User: The target is a nuclear transport factor 2 family protein from Paludibacterium sp.

Target sequence: MARQINGAVKVARAYFEAMANKDVAGVLALAAEQVTCDSPAGSLSGVQAYRGFHEGFARMLEKLTLQALFGDEERAVIVYRADTLPVKGGYVTEHLTVRAGKIVADQFIYDAAPYAAYLAALPQR

Starting minibinder: GYSREEIEKRLNILKKMLDEEKRKPKPNKGFLLALLIFARVYYEIGRKEFPSDKELYEKVVSLVREIEEAISQ

Predicted starting complex, target first:
Amino acid sequence: MARQINGAVKVARAYFEAMANKDVAGVLALAAEQVTCDSPAGSLSGVQAYRGFHEGFARMLEKLTLQALFGDEERAVIVYRADTLPVKGGYVTEHLTVRAGKIVADQFIYDAAPYAAYLAALPQR
Amino acid sequence: GYSREEIEKRLNILKKMLDEEKRKPKPNKGFLLALLIFARVYYEIGRKEFPSDKELYEKVVSLVREIEEAISQ
Repeated sequence: MARQINGAVKVARAYFEAMANKDVAGVLALAAEQVTCDSPAGSLSGVQAYRGFHEGFARMLEKLTLQALFGDEERAVIVYRADTLPVKGGYVTEHLTVRAGKIVADQFIYDAAPYAAYLAALPQR
Repeated sequence: GYSREEIEKRLNILKKMLDEEKRKPKPNKGFLLALLIFARVYYEIGRKEFPSDKELYEKVVSLVREIEEAISQ
């Protein structure tokens, strides 16, 4: 069974619902063991690092509000607003790549300009 | 905007989370990356809302550097 109609959209919906409910176990059930995660702040590899990232995010999360969800059998894009302890209503986009019903890659896309300015301003150690 | 007291309370929460993770035999780099993202947000807020507050600035920068160091190990 090489193809499922809108399979990545179904995975992305379950993923978003798990994340919104702070159900990290539910998120991990949808992730491949070798999942990669890329963001403006850094990259992670493997399901154990992915678990830690979602645990940290869940600890800071107040509410997620879904804005849009699109995709096909292999890829999905989720746009949402995140209310977190430091940032209310921040827009986040996640581009998910799905293989065999599991997330194999998760690319976080958000406005990194405030974070990039911090990096550029910090002295070298 | 946030009060100075609220920012400091939230920085203390991040510091507690960092210290707890650092005590583990294998600190999780994904967890530390999440902390870094949020600490950097507080750096930006502090710089914009309290630009002359040297104590707050030094506290936030110290926290960010601690997290970055923990990730590097």

Advisor: Every structure and binding outcome here comes from computation, not measurement.

User: The first trial mutates the binder from R to Q at position 10 and L to F at position 32. R10, in helix 1, rests on target L85 and hydrogen-bonds to its backbone; L32, in helix 2, has no lasting contact. Does the grip weaken or strengthen?

Advisor: It is predicted to strengthen, so this becomes the reference, the design that new mutations build on. Q10 only grazes target L85, F32 makes no stable contact, and binder R40 leaves target Y118. These contacts do not explain the gain.

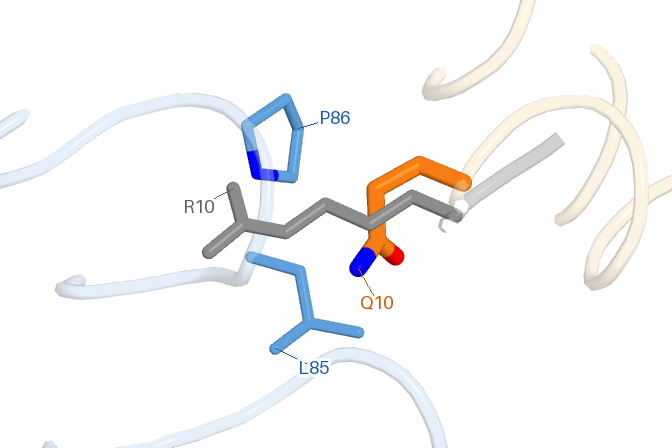
R to Q at position 10, with the old side chain gray, the new one orange, and target L85 and P86 blue. These views use one predicted model apiece and draw its polar contacts as dashes; the text follows the consensus of the predictions, so the two can differ.

User: Binder F38, in helix 2, nestles against target F57, M60, T84 and P86. Does F to M at position 38 raise, lower or preserve binding?

Advisor: It lowers predicted binding sharply, and no reliable pose emerges. Methionine is also hydrophobic, so this largely nonpolar patch probably needs the shape and rigidity of the ring.

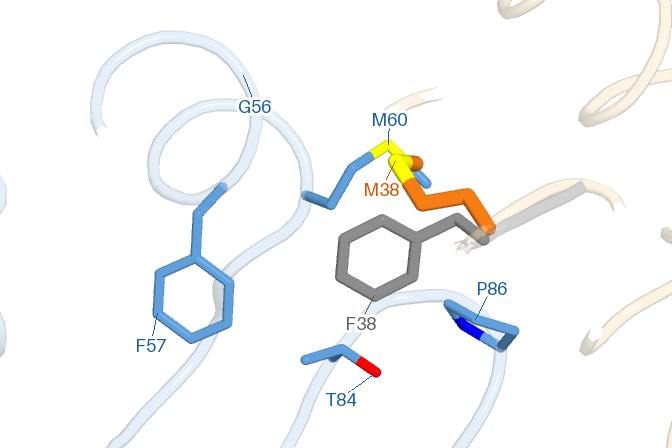
F to M at position 38, overlaid on the reference pose by target F57, M60 and P86.

User: Take G to D at position 30, L to V at position 36 and F to I at position 38. G30 skims target L44, A49, G52 and F53, L36 brushes target A41, and F38 occupies its patch. Where does this variant stand?

Advisor: Far behind the reference in the predictions, with no dependable placement. Aspartate may crowd a close approach, and beta-branched valine and isoleucine suit helices less well, but their effects cannot be separated.

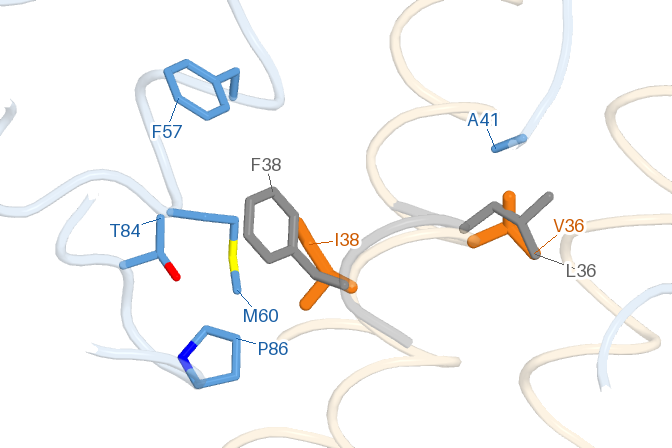
F to I at position 38 and L to V at position 36, overlaid near target A41, F57 and M60.

User: Binder L14 touches target M60, G30 lies close to target G52, and F31 covers target G52, E55 and G56. Do L to Y at position 14, G to P at position 30 and F to M at position 31 leave affinity intact?

Advisor: No, predicted affinity drops steeply, and the binding mode is uncertain. Proline might distort helix 2, and methionine may cover the target's glycines less well than a ring.

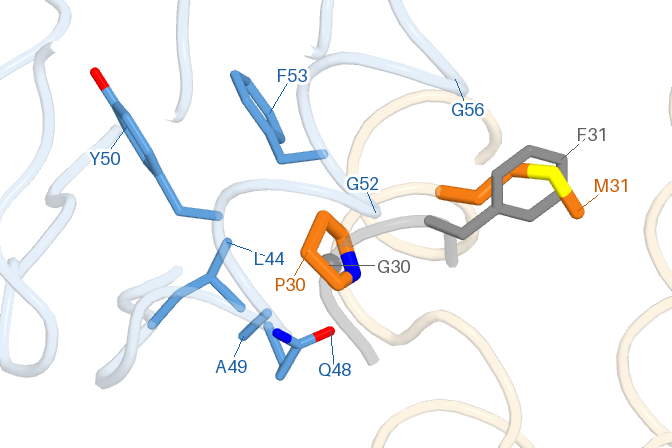
F to M at position 31 and G to P at position 30, overlaid near target G52, F53 and G56.

User: Next come K to F at position 29, F to Y at position 38 and R to L at position 65. K29 grazes target L44, and F38 sits by target M60. R65, in helix 3, hydrogen-bonds to the backbone of target P123, near the like-charged target R125. Is the effect on affinity positive, negative or null?

Advisor: Strongly negative, as computed, with no trustworthy pose. Burying tyrosine's hydroxyl could be costly, as could losing the R65 hydrogen bond.

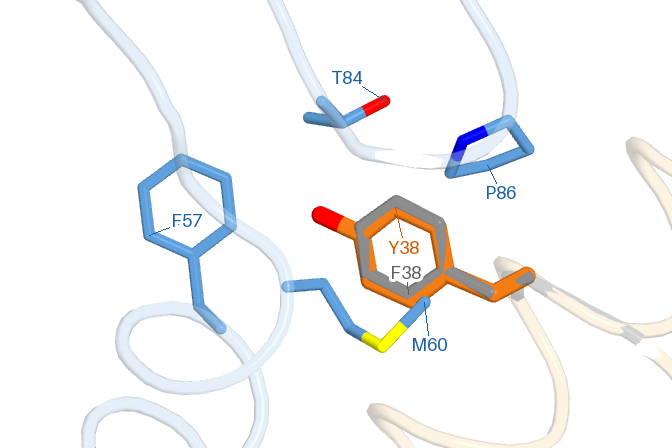
F to Y at position 38, with target F57, M60, T84 and P86.

User: Does W's larger ring, in F to W at position 31, make the binder stickier? F31 lies across target G52, E55 and G56.

Advisor: No, it is predicted to be less sticky. W31 meets the same residues, so its bulk adds no partners. Glycines leave a flat stretch on the target helix, which phenylalanine seems to fit better.

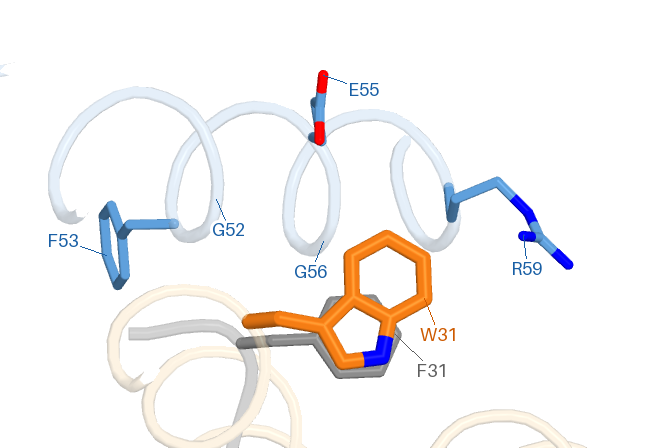
F to W at position 31, with target G52, E55 and G56.

User: Binder E68, in helix 3, has no persistent target contact. Does E to V at position 68 weaken or strengthen the grip?

Advisor: It greatly weakens the modelled grip. V68 also stays off the target, while binder N28 gains contact with target G52, so the contacts give no explanation. Valine may destabilize helix 3.

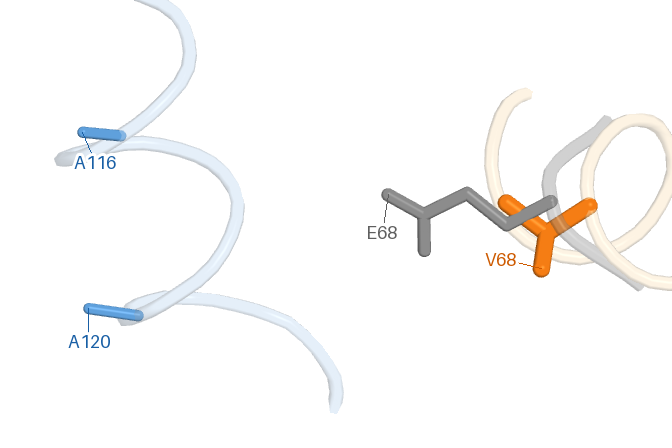
E to V at position 68, with target A116 and A120.

User: Binder K48, late in helix 2, also lacks a regular partner on the target. Does K to F at position 48 raise, lower or preserve binding?

Advisor: It raises predicted binding, and this variant becomes the reference. F48 settles against target Y115 and L119. Binder I45 also reaches target Y115 and binder N28 meets target G52, though binder V41 loses target V87. The ring probably extends the hydrophobic interface along this target helix.

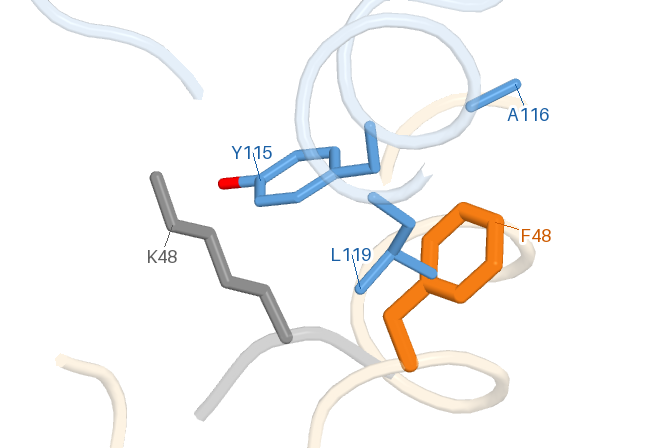
K to F at position 48, with target Y115, A116 and L119.

User: Consider Y to F at position 2, L to Y at position 33 and F to Y at position 38. Y2, in a loop, touches target P86 and hydrogen-bonds to the backbone of target L85 and P86. L33 sits among target A41, G42, L44 and F53, and F38 against target F57 and M60. Where does this variant stand?

Advisor: Far behind the reference, with no convincing predicted complex. Plausibly, it removes a useful hydroxyl while adding others at snug nonpolar sites.

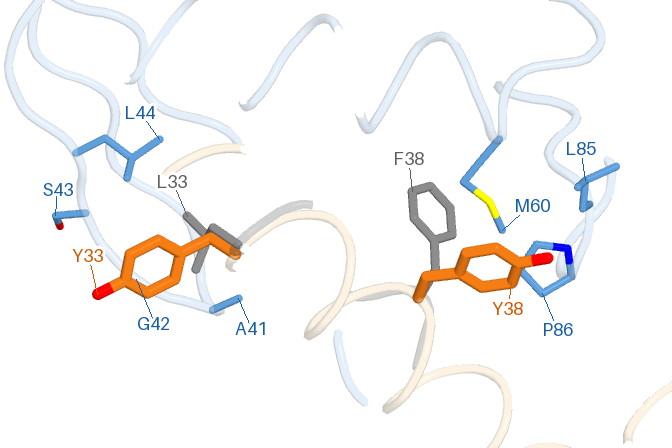
F to Y at position 38 and L to Y at position 33, overlaid near target A41, L44, M60 and P86.

User: Do G to N at position 30, F to Y at position 31 and L to W at position 36 leave affinity intact? G30 and L36 lightly touch the target around F53 and A41, respectively, and F31 covers its glycines.

Advisor: No, expected affinity falls a long way, and the binder cannot be placed reliably. Every replacement is larger, so crowding may keep helix 2 from seating.

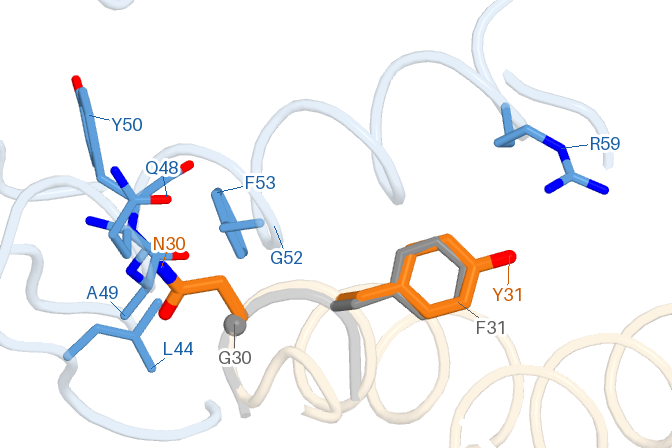
F to Y at position 31 and G to N at position 30, overlaid near target A49, G52 and F53.

User: Now take L to I at position 33, F to L at position 38 and Y to R at position 42. L33 contacts target L44 and F53, while F38 and Y42 share target P86. Is the effect positive, negative or null?

Advisor: Heavily negative in the prediction, which finds no settled pose. Stripping aromatic rings from around target P86 is a possible cause, since proline stacks well on them.

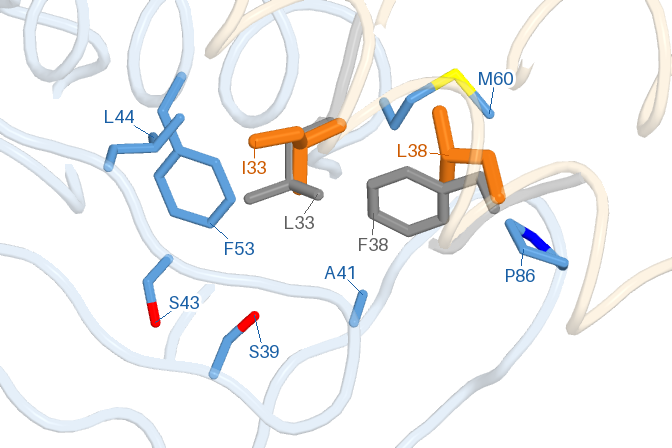
F to L at position 38 and L to I at position 33, overlaid near target L44, F53, M60 and P86.

User: Does F to R at position 38 alone, replacing the ring against target F57, M60, T84 and P86, make the binder stickier?

Advisor: No, it is modelled as far less sticky, without a credible pose. Burying a charge is probably costly, and the methionine result suggests that losing the ring is damaging in itself.

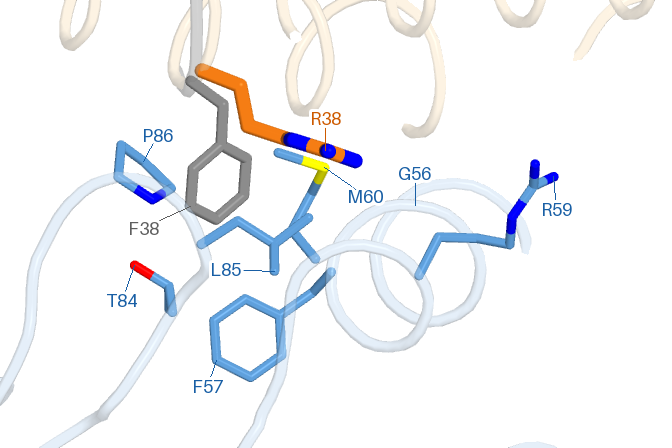
F to R at position 38, overlaid near target F57, M60, T84 and P86.

User: Binder loop residue N28 hydrogen-bonds to the backbone of target Q48 and touches target G52; L33 sits by target L44 and F53. Do N to I at position 28 and L to I at position 33 weaken or strengthen the grip?

Advisor: They weaken the predicted grip severely, leaving the pose unresolved. Isoleucine's side chain cannot hydrogen-bond at 28, and its branching may fit poorly at 33; either could be responsible.

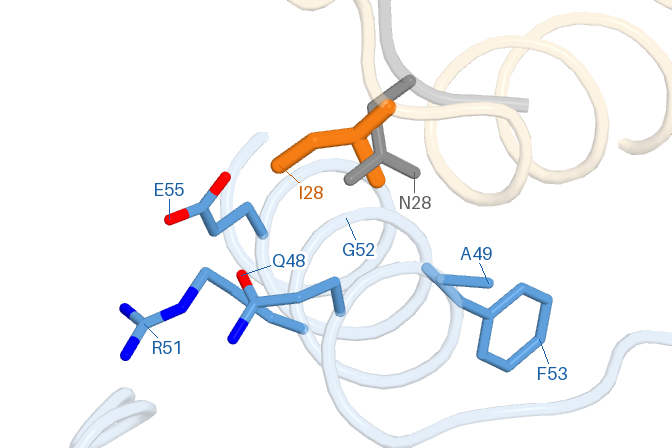
N to I at position 28, overlaid near target Q48 and G52.

User: Do N to Q at position 28 and Y to N at position 42 raise, lower or preserve binding? N28 bonds to target Q48, and Y42 leans on target P86.

Advisor: They lower computed binding greatly, and no clear arrangement appears. Glutamine may be too long for the backbone bond, and asparagine too small and polar to cover the proline.

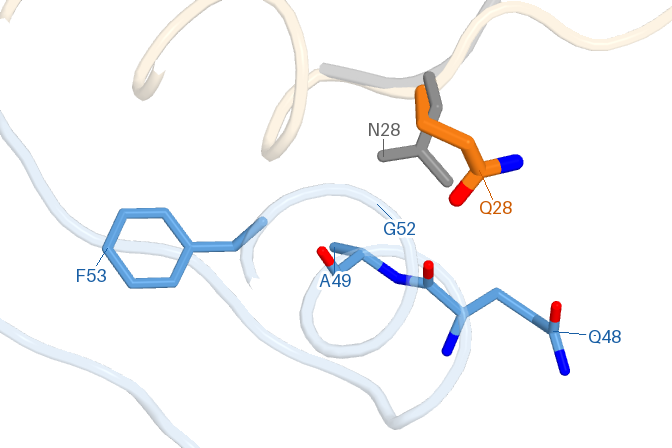
N to Q at position 28, overlaid near target Q48, A49 and G52.

User: The next trial has I to M at position 13, G to S at position 46 and S to K at position 52, in helix 1, helix 2 and a loop. None of the old residues consistently touches the target. Where does it stand?

Advisor: Ahead in predicted binding, so it becomes the reference. M13 reaches target M60, while S46 and K52 make no lasting contact. Binder E44 gains target Y115, and binder N28 loses its contact with target G52. Methionine's reach may help, as may replacing a flexible helix glycine, but no mutation can take sole credit.

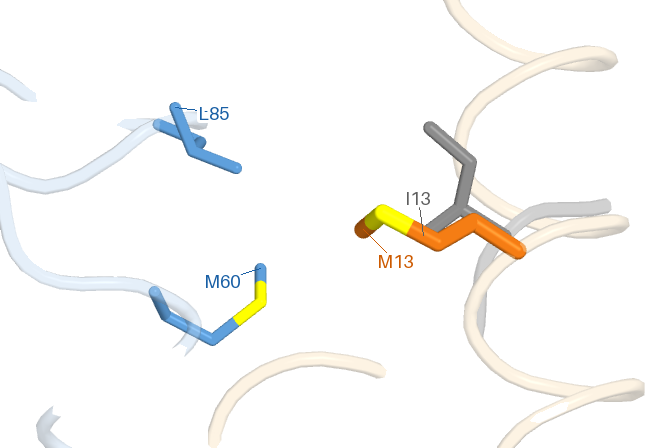
I to M at position 13, with target M60 and L85.

User: Binder Y42 rests on target P86, and binder E49 touches and hydrogen-bonds to target Y115. Do Y to I at position 42 and E to Q at position 49 leave affinity intact?

Advisor: No, predicted affinity drops sharply. The binder shifts, I42 meets target F70, and Q49 disengages. Binder E44, I45 and F48 all lose target Y115, suggesting that one or both original residues hold helix 2 in position.

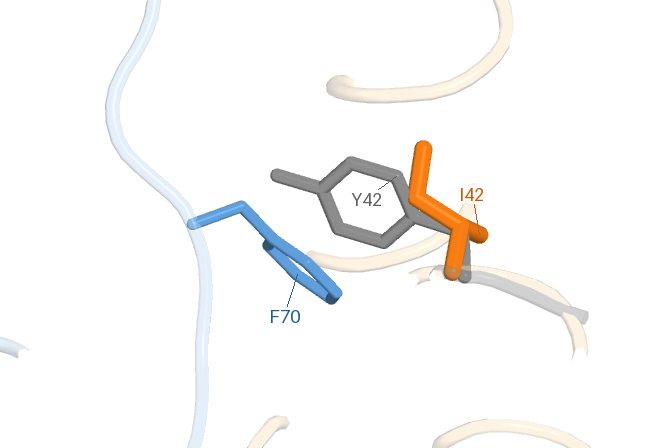
Y to I at position 42 near target F70, with the old binder overlaid on the new pose.

User: Binder Y2 now contacts target P86 and Y115 and hydrogen-bonds to that proline's backbone. Is the effect of Y to Q at position 2 positive, negative or null?

Advisor: About null, as predicted, so the reference keeps Y2. Q2 gives up the ring contacts but hydrogen-bonds to the backbone of target L85 and P86, which may compensate.

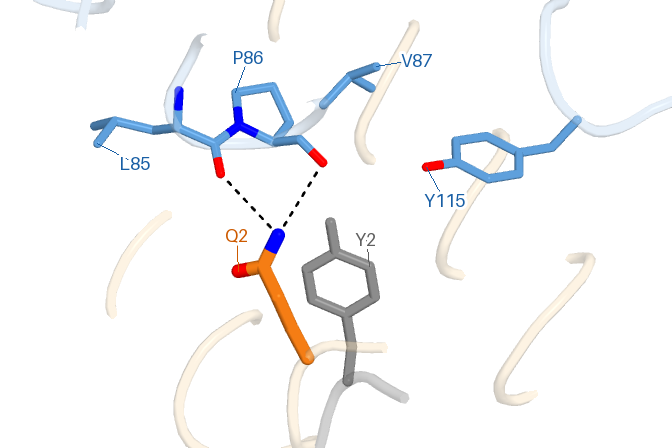
Y to Q at position 2, with target L85, P86 and Y115.

User: Do L to K at position 33, F to K at position 38 and F to K at position 48 make the binder stickier? L33 lies by target F53, F38 by target F57 and M60, and F48 by target Y115, A116 and L119.

Advisor: No, it is predicted to be much less sticky, with no reliable docking. Lysine's charge favors water and probably suits these hydrophobic patches poorly.

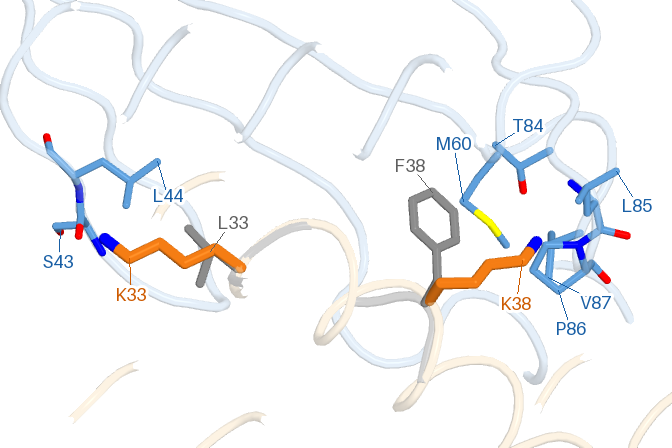
F to K at position 38 and L to K at position 33, overlaid near target L44, M60 and P86.

User: Which design is best overall, and what does this target want?

Advisor: The best predicted design is: GYSREEIEKQLNMLKKMLDEEKRKPKPNKGFFLALLIFARVYYEISRFEFPKDKELYEKVVSLVREIEEAISQ

It carries Q10, M13, F32, S46, F48 and K52. Its predicted binding is far better than the start's, and its interface is modelled with confidence.

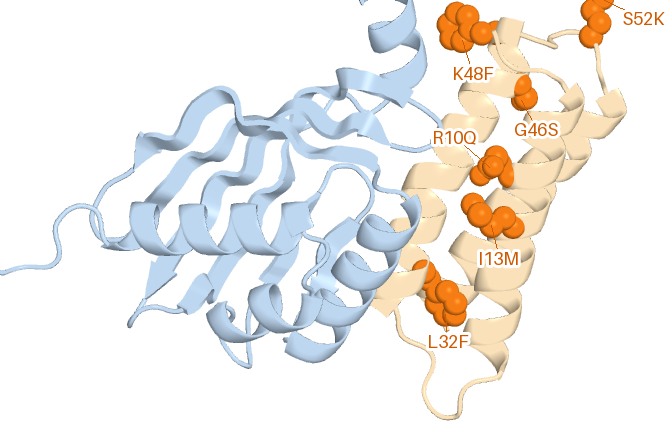
The final complex, with the target pale blue, the binder pale orange, and side chains that differ from the start as orange spheres.

The predictions favor a long hydrophobic face on binder helix 2. The clearest preferences are for phenylalanine: at 38 against target F57, M60, T84 and P86, at 31 over target G52 and G56, and at 48 against target Y115 and L119. Binder L33, A34 and I37 supply aliphatic contacts around target F53, while binder V41, Y42 and I45 surround target P86. From helix 1, M13 and L14 meet target M60, and M17 meets target R59.

Polar side chains secure the edges: binder N28 bonds to the backbone of target Q48, E44 to the backbone of target Y115 and A116, and E49 to target Y115. Position 2 accepts tyrosine or glutamine, both able to bond to the target backbone.

The predictions argue against replacing F38, putting tryptophan at 31, or putting valine at 68, even though it lies off the interface. Enlarging G30 or L36 and changing N28, L33, Y42 or E49 also look unfavorable, though that evidence comes only from combined mutations.